The target is a bacterial CdiI immunity protein domain-containing protein: MTRDETVIGECLRTAVEGPFFPDGELHTLLGLFREELAAVLEAWPTFHDVETQRDAVNGTLNNLLNHPHAEWASWPRYISAAPEEVAAVYERWWSANARAD

The starting binder is a nanobody, numbered sequentially along the chain: DVQLVESGGGLVQAGGSLRLSCAASGFTFSKSRVYWGRQAPGKGREWVSDIRRTGGGTYYASSVKGRFTISRDNAKNTLYLQMNNLKPEDTALYYCVKRTDRFFGVEEVWGQGTQVTVSS

Modelled complex:
Amino acid sequence: MTRDETVIGECLRTAVEGPFFPDGELHTLLGLFREELAAVLEAWPTFHDVETQRDAVNGTLNNLLNHPHAEWASWPRYISAAPEEVAAVYERWWSANARAD
Amino acid sequence: DVQLVESGGGLVQAGGSLRLSCAASGFTFSKSRVYWGRQAPGKGREWVSDIRRTGGGTYYASSVKGRFTISRDNAKNTLYLQMNNLKPEDTALYYCVKRTDRFFGVEEVWGQGTQVTVSS
Repeated sequence: MTRDETVIGECLRTAVEGPFFPDGELHTLLGLFREELAAVLEAWPTFHDVETQRDAVNGTLNNLLNHPHAEWASWPRYISAAPEEVAAVYERWWSANARAD
Repeated sequence: DVQLVESGGGLVQAGGSLRLSCAASGFTFSKSRVYWGRQAPGKGREWVSDIRRTGGGTYYASSVKGRFTISRDNAKNTLYLQMNNLKPEDTALYYCVKRTDRFFGVEEVWGQGTQVTVSS
């Protein structure tokens, strides 16, 4: 896997297993369910349903960076890349994967 | 303009049934994420049921699982919620919600809502 794919994979695992998105907030923040995120994580960097994969990656990266979670101190325990690196990864990923609506 | 118009609400006895509809216009419905939310008196908005764009995957809040069924008709640009075995705690304003994820953002458009009142 590329460095960017490795970073995204850590972020997906953090979304599934970490403290950032409790069950009561998960659908509100990501519009997805934990079992969907877990399926995307398990198959990462591939997945048979490209729409769900894109929703999972975008929702995860956006909310880790933008949602005012109280878990910034926990970040290094879960994600090896600094928030600034994750933001750059997100921008590159978005540029390669953006959909026309 | 994006428009979401809910209908089918009303007053019903506990144990009864209602079918909600959401007529959508102003966007490509078949490519869009649209789900049901509600707001009970004195409470915040919450999601109720969601469905994948194709109509395949369906999802339910634990409080309604087994009683509610979501569906969508992409040819008619309409989202549905069949509500069976209604309880007083289901009393709420029910909304159709369009969700669009964006770079560093999320946009949700909520309809006007349709009132469901369940008497005991």

The site is largely helical. Target Glu36 and Asp55 pair with arginines of CDR1 and CDR2, target His27 and Phe33 meet framework Trp47, and CDR3 covers target Leu65, Tyr90 and Trp94. All structures and all effects on binding are computed rather than measured. Each design modifies the running best, initially the starting nanobody.

Design 1, with tyrosine in place of Asp50, phenylalanine in place of Arg102 and glycine in place of Phe103, is strongly disfavored by the calculation. No reliable complex emerges. Removing the ring that lay against target Tyr90, Glu91 and Trp94 may contribute, but the edits cannot be separated.

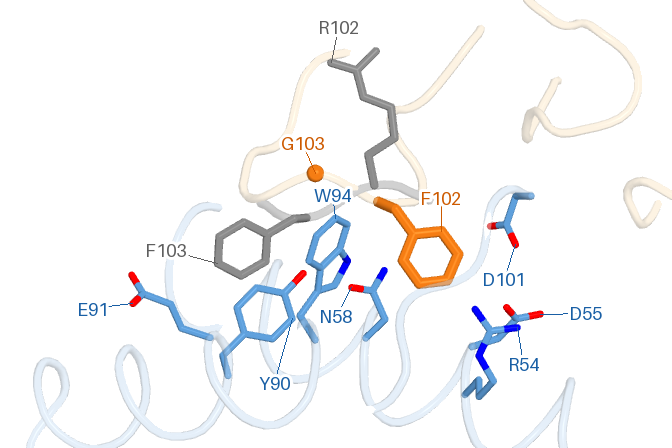
Binder Phe102 and Gly103 near target Asn58, Tyr90 and Trp94, with old side chains gray, new ones orange and target residues blue. Throughout, dashed lines are the polar contacts of just the one model drawn; the description keeps to bonds found in a majority of the models.

Design 2 has proline in place of both Arg53 and Asp101, and tyrosine in place of Phe104. Predicted binding is reduced. Tyr104 preserves the old contacts and Pro101 meets target Asn58, but binder positions 33 and 53 lose their salt bridges to target Asp55, a plausible cost.

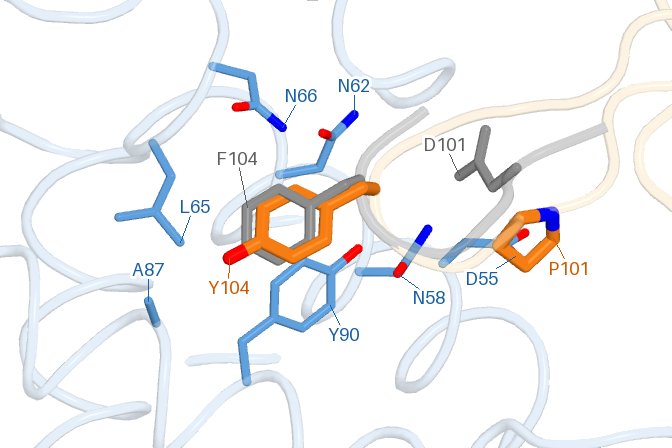
Binder Tyr104 and Pro101 with target Asp55, Asn58, Leu65 and Tyr90.

In design 3, glutamate in place of Thr54 leaves predicted binding essentially unchanged. Neither side chain engages the target steadily from this CDR2 position, although neighboring Arg53 now touches target Glu51. The edit is not kept.

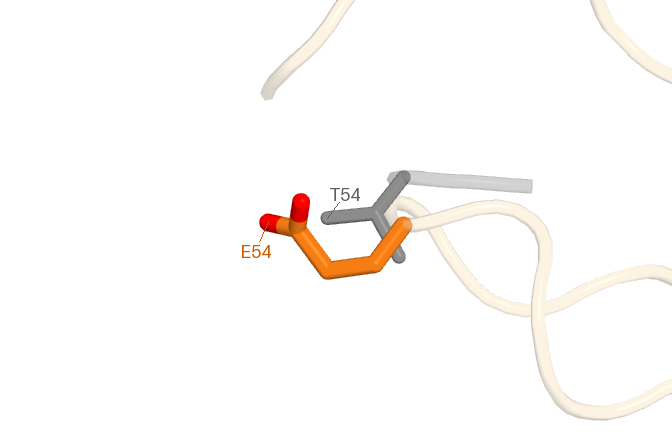
Glutamate in place of binder Thr54, with no target residue near enough to draw.

Design 4, with proline in place of Arg53 alone, is predicted to bind far more weakly. The arginine paired with target Asp55, and the variant cannot be placed reliably. Proline removes that charge and may also distort CDR2.

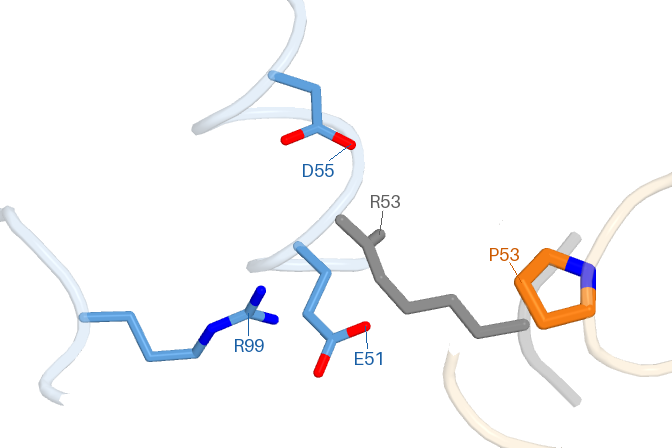
Proline in place of binder Arg53, with target Glu51, Asp55 and Arg99.

Design 5 puts threonine in place of Asp101, and the modelled interface deteriorates sharply. This CDR3 position sheds a negative charge near target Asp55 and contacts target Asn58. However, binder Arg33, Tyr35 and Arg99 lose packing against target Asp55, His27 and Leu30, respectively, which may outweigh the relief from repulsion.

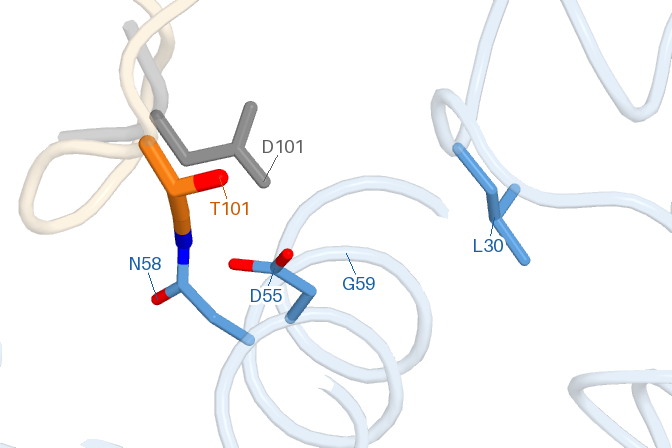
Threonine in place of binder Asp101, with target Leu30, Asp55 and Asn58.

In design 6, tyrosine in place of Asp101 is expected to reduce affinity greatly. The charge beside target Asp55 is again removed, but there is no dependable structure to explain the result. The rigid ring may fit poorly.

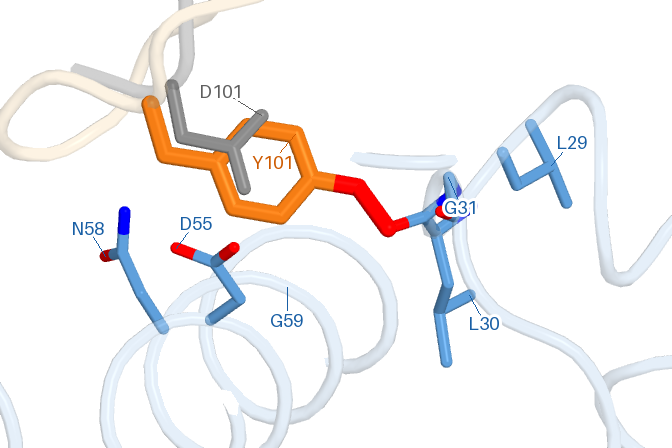
Tyrosine in place of binder Asp101, with target Leu30, Asp55 and Asn58.

Design 7, with lysine in place of Arg99, is strongly disfavored by the calculation. This CDR3 arginine hydrogen-bonded to the backbone of target Thr28 and Leu29, whereas the variant finds no convincing binding mode. Since lysine keeps the charge, arginine's branched array of donors probably matters.

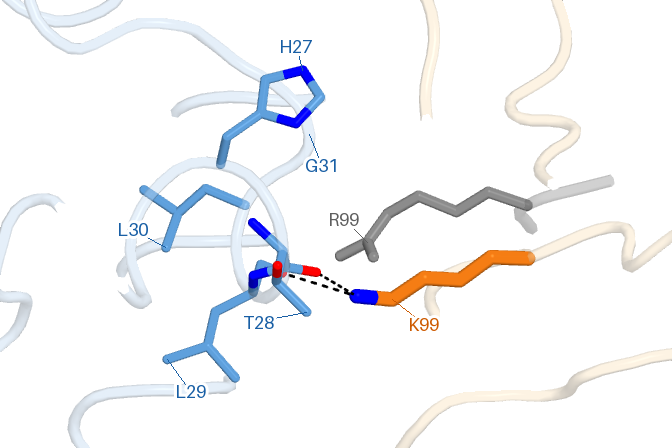
Lysine in place of binder Arg99, with target His27 through Gly31.

Design 8, with tryptophan in place of Phe104, is predicted to bind more tightly and becomes the running best. This CDR3 residue retains its packing against target Leu65, Asn66 and Tyr90 and its backbone hydrogen bond to that tyrosine. It also reaches target Ala87, suggesting that the larger indole covers the helical surface more fully.

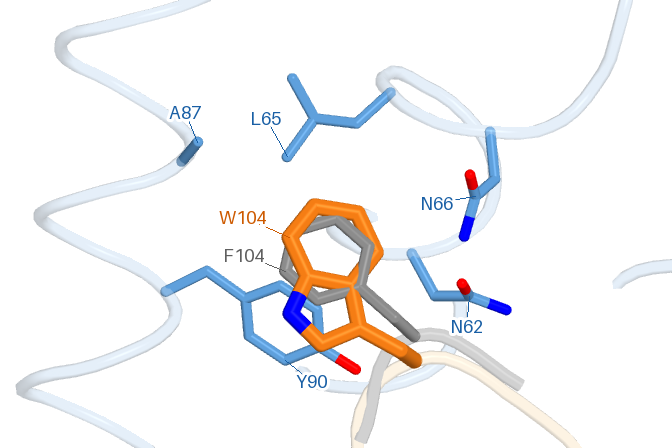
Tryptophan in place of binder Phe104, with target Leu65, Asn66, Ala87 and Tyr90.

Design 9 adds leucine in place of Phe103. The modelled interface improves, and the edit is carried forward. Leucine contacts target Tyr90, Glu91 and Trp94 as phenylalanine did, while adjacent Trp104 gains packing and a hydrogen bond with target Glu91. The smaller side chain may let its neighbor settle better.

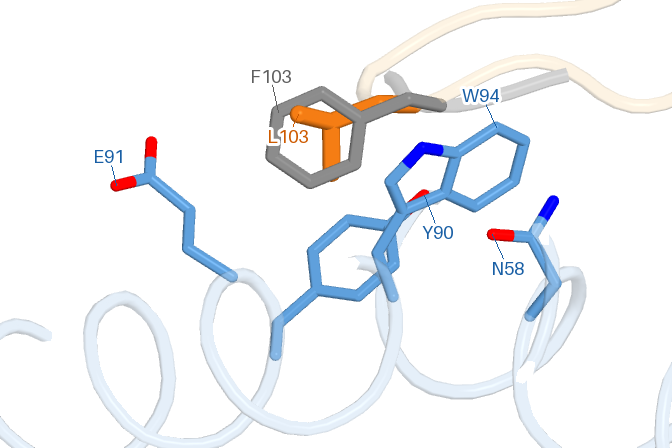
Leucine in place of binder Phe103, with target Tyr90, Glu91 and Trp94.

In design 10, tyrosine in place of Asp50 is expected to reduce affinity. The ring rests against target His27 and Phe33 but gives up aspartate's hydrogen bond to the histidine. Binder Tyr59 shifts from target Glu36 to Glu35, so the added bulk may be crowding CDR2.

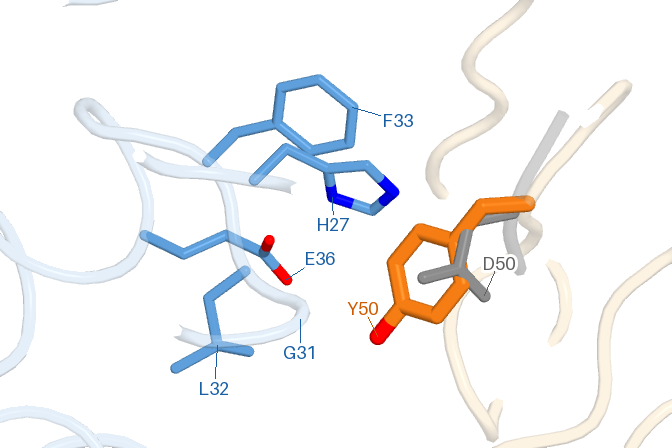
Tyrosine in place of binder Asp50, with target His27, Phe33 and Glu36.

Design 11 has methionine in place of Arg99, and predicted binding is greatly reduced. Methionine cannot donate the hydrogen bonds to the target backbone and holds no stable contact. Binder Arg33 also loses its bonds to target Leu30, Gly31 and Asp55, suggesting that the arginine at 99 helps organize this region.

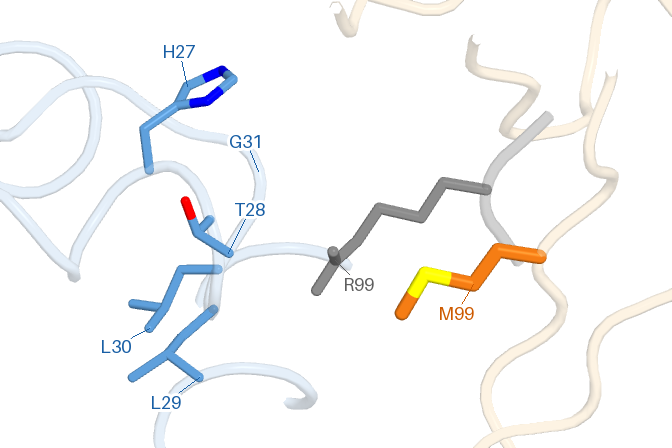
Methionine in place of binder Arg99, with target His27 through Gly31.

Design 12 combines leucine in place of both Arg33 and Arg52 with isoleucine in place of Trp104. It is predicted to bind far more weakly and yields no trustworthy complex. The salt-bridge partners of target Asp55 and Glu36 disappear along with the indole, so no single edit can be blamed.

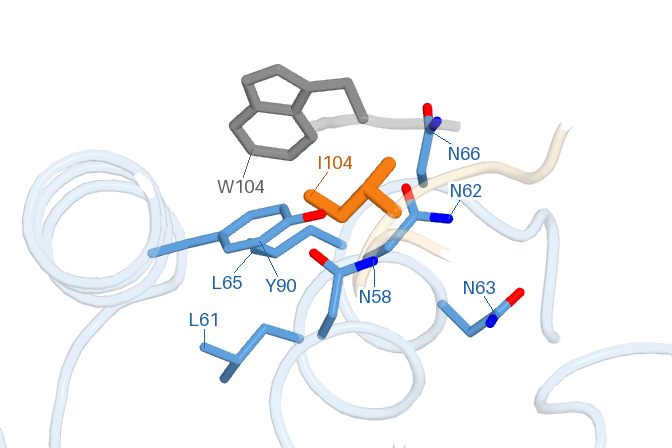
Isoleucine in place of binder Trp104, overlaid on the earlier design's pose, with target Leu65, Asn66 and Tyr90.

Design 13 carries isoleucine in place of Arg52, lysine in place of Arg99 and tyrosine in place of Trp104. The modelled interface deteriorates markedly. Ile52 touches target Glu36 without a salt bridge, Lys99 only grazes target Leu29, and Tyr104 misses target Leu65 and Ala87. Given design 7, the lysine could account for much of the loss.

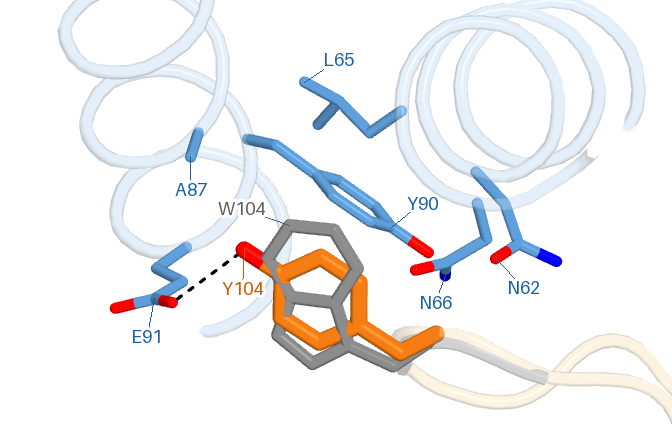
Tyrosine in place of binder Trp104, with target Asn66, Tyr90 and Glu91.

Design 14, with valine in place of Phe29, proline in place of Arg53 and glycine in place of Thr54, is disfavored by the calculation. Binder positions 29 and 54 lack persistent target contacts before and after. Pro53 forfeits the salt bridge to target Asp55, a likely contributor in light of design 4.

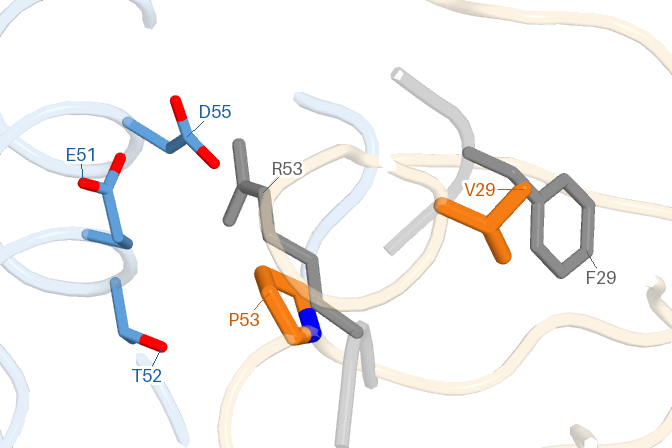
Binder Pro53 and Val29 with target Glu51, Thr52 and Asp55.

Design 15 has glutamine in place of Arg33, leucine in place of Arg52 and arginine in place of Gly105. Predicted binding is reduced. Gln33 still bonds to the backbone of target Gly31, but positions 33 and 52 lose their salt bridges to target Asp55 and Glu36. Arg105 merely brushes target Asn62, apparently offering little compensation.

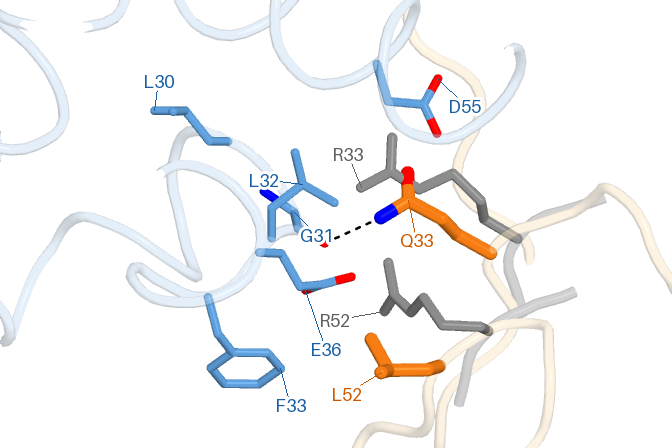
Binder Gln33 and Leu52 with target Gly31, Glu36 and Asp55.

Design 16 has glutamate in place of Thr54, threonine in place of Gly55 and leucine in place of Asp101. Predicted binding is improved, and the edits are kept. Glu54 and Thr55 reach target Asp49, and Glu54 also meets target Glu51 despite their like charges. Leu101 sheds the charge near target Asp55 and lies against target Arg54, Asp55, Asn58 and Trp94. Broader packing may explain the gain, though the edits' shares are unresolved.

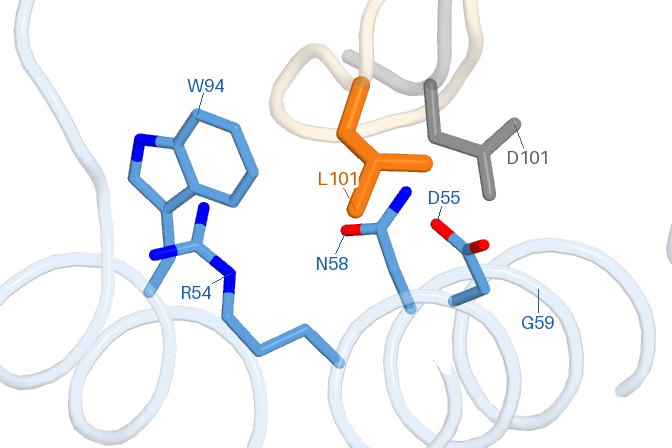
Leucine in place of binder Asp101, with target Arg54, Asp55, Asn58 and Trp94.

Design 16 is the overall best, carrying Glu54, Thr55, Leu101, Leu103 and Trp104, and is predicted to bind far more tightly than the starting nanobody.

Its sequence is: DVQLVESGGGLVQAGGSLRLSCAASGFTFSKSRVYWGRQAPGKGREWVSDIRRETGGTYYASSVKGRFTISRDNAKNTLYLQMNNLKPEDTALYYCVKRTLRLWGVEEVWGQGTQVTVSS

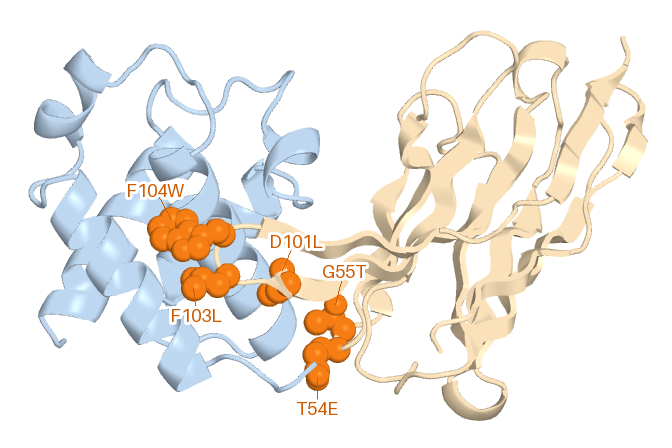
The final complex, with the target pale blue, the binder pale orange and side chains that differ from the start as orange spheres.

The predictions favor a binder that pairs arginines with a nonpolar CDR3 surface. Binder Arg33 and Arg53 engage target Asp55, and Arg52 engages target Glu36, although positions 33 and 52 are edited only in combinations. Binder position 99 favors arginine for bonding to the target backbone around Leu30, while binder Trp47 and Tyr59 cover target Phe33. Against the target helix bearing Tyr90 and Trp94, the calculation prefers leucine at 103 and tryptophan at 104. Leucine at 101 is favored in the company of Glu54 and Thr55.

The predictions argue against lysine or methionine at binder position 99, proline at 53, tyrosine at 50, and threonine or tyrosine at 101, where removing an apparent charge repulsion is not enough.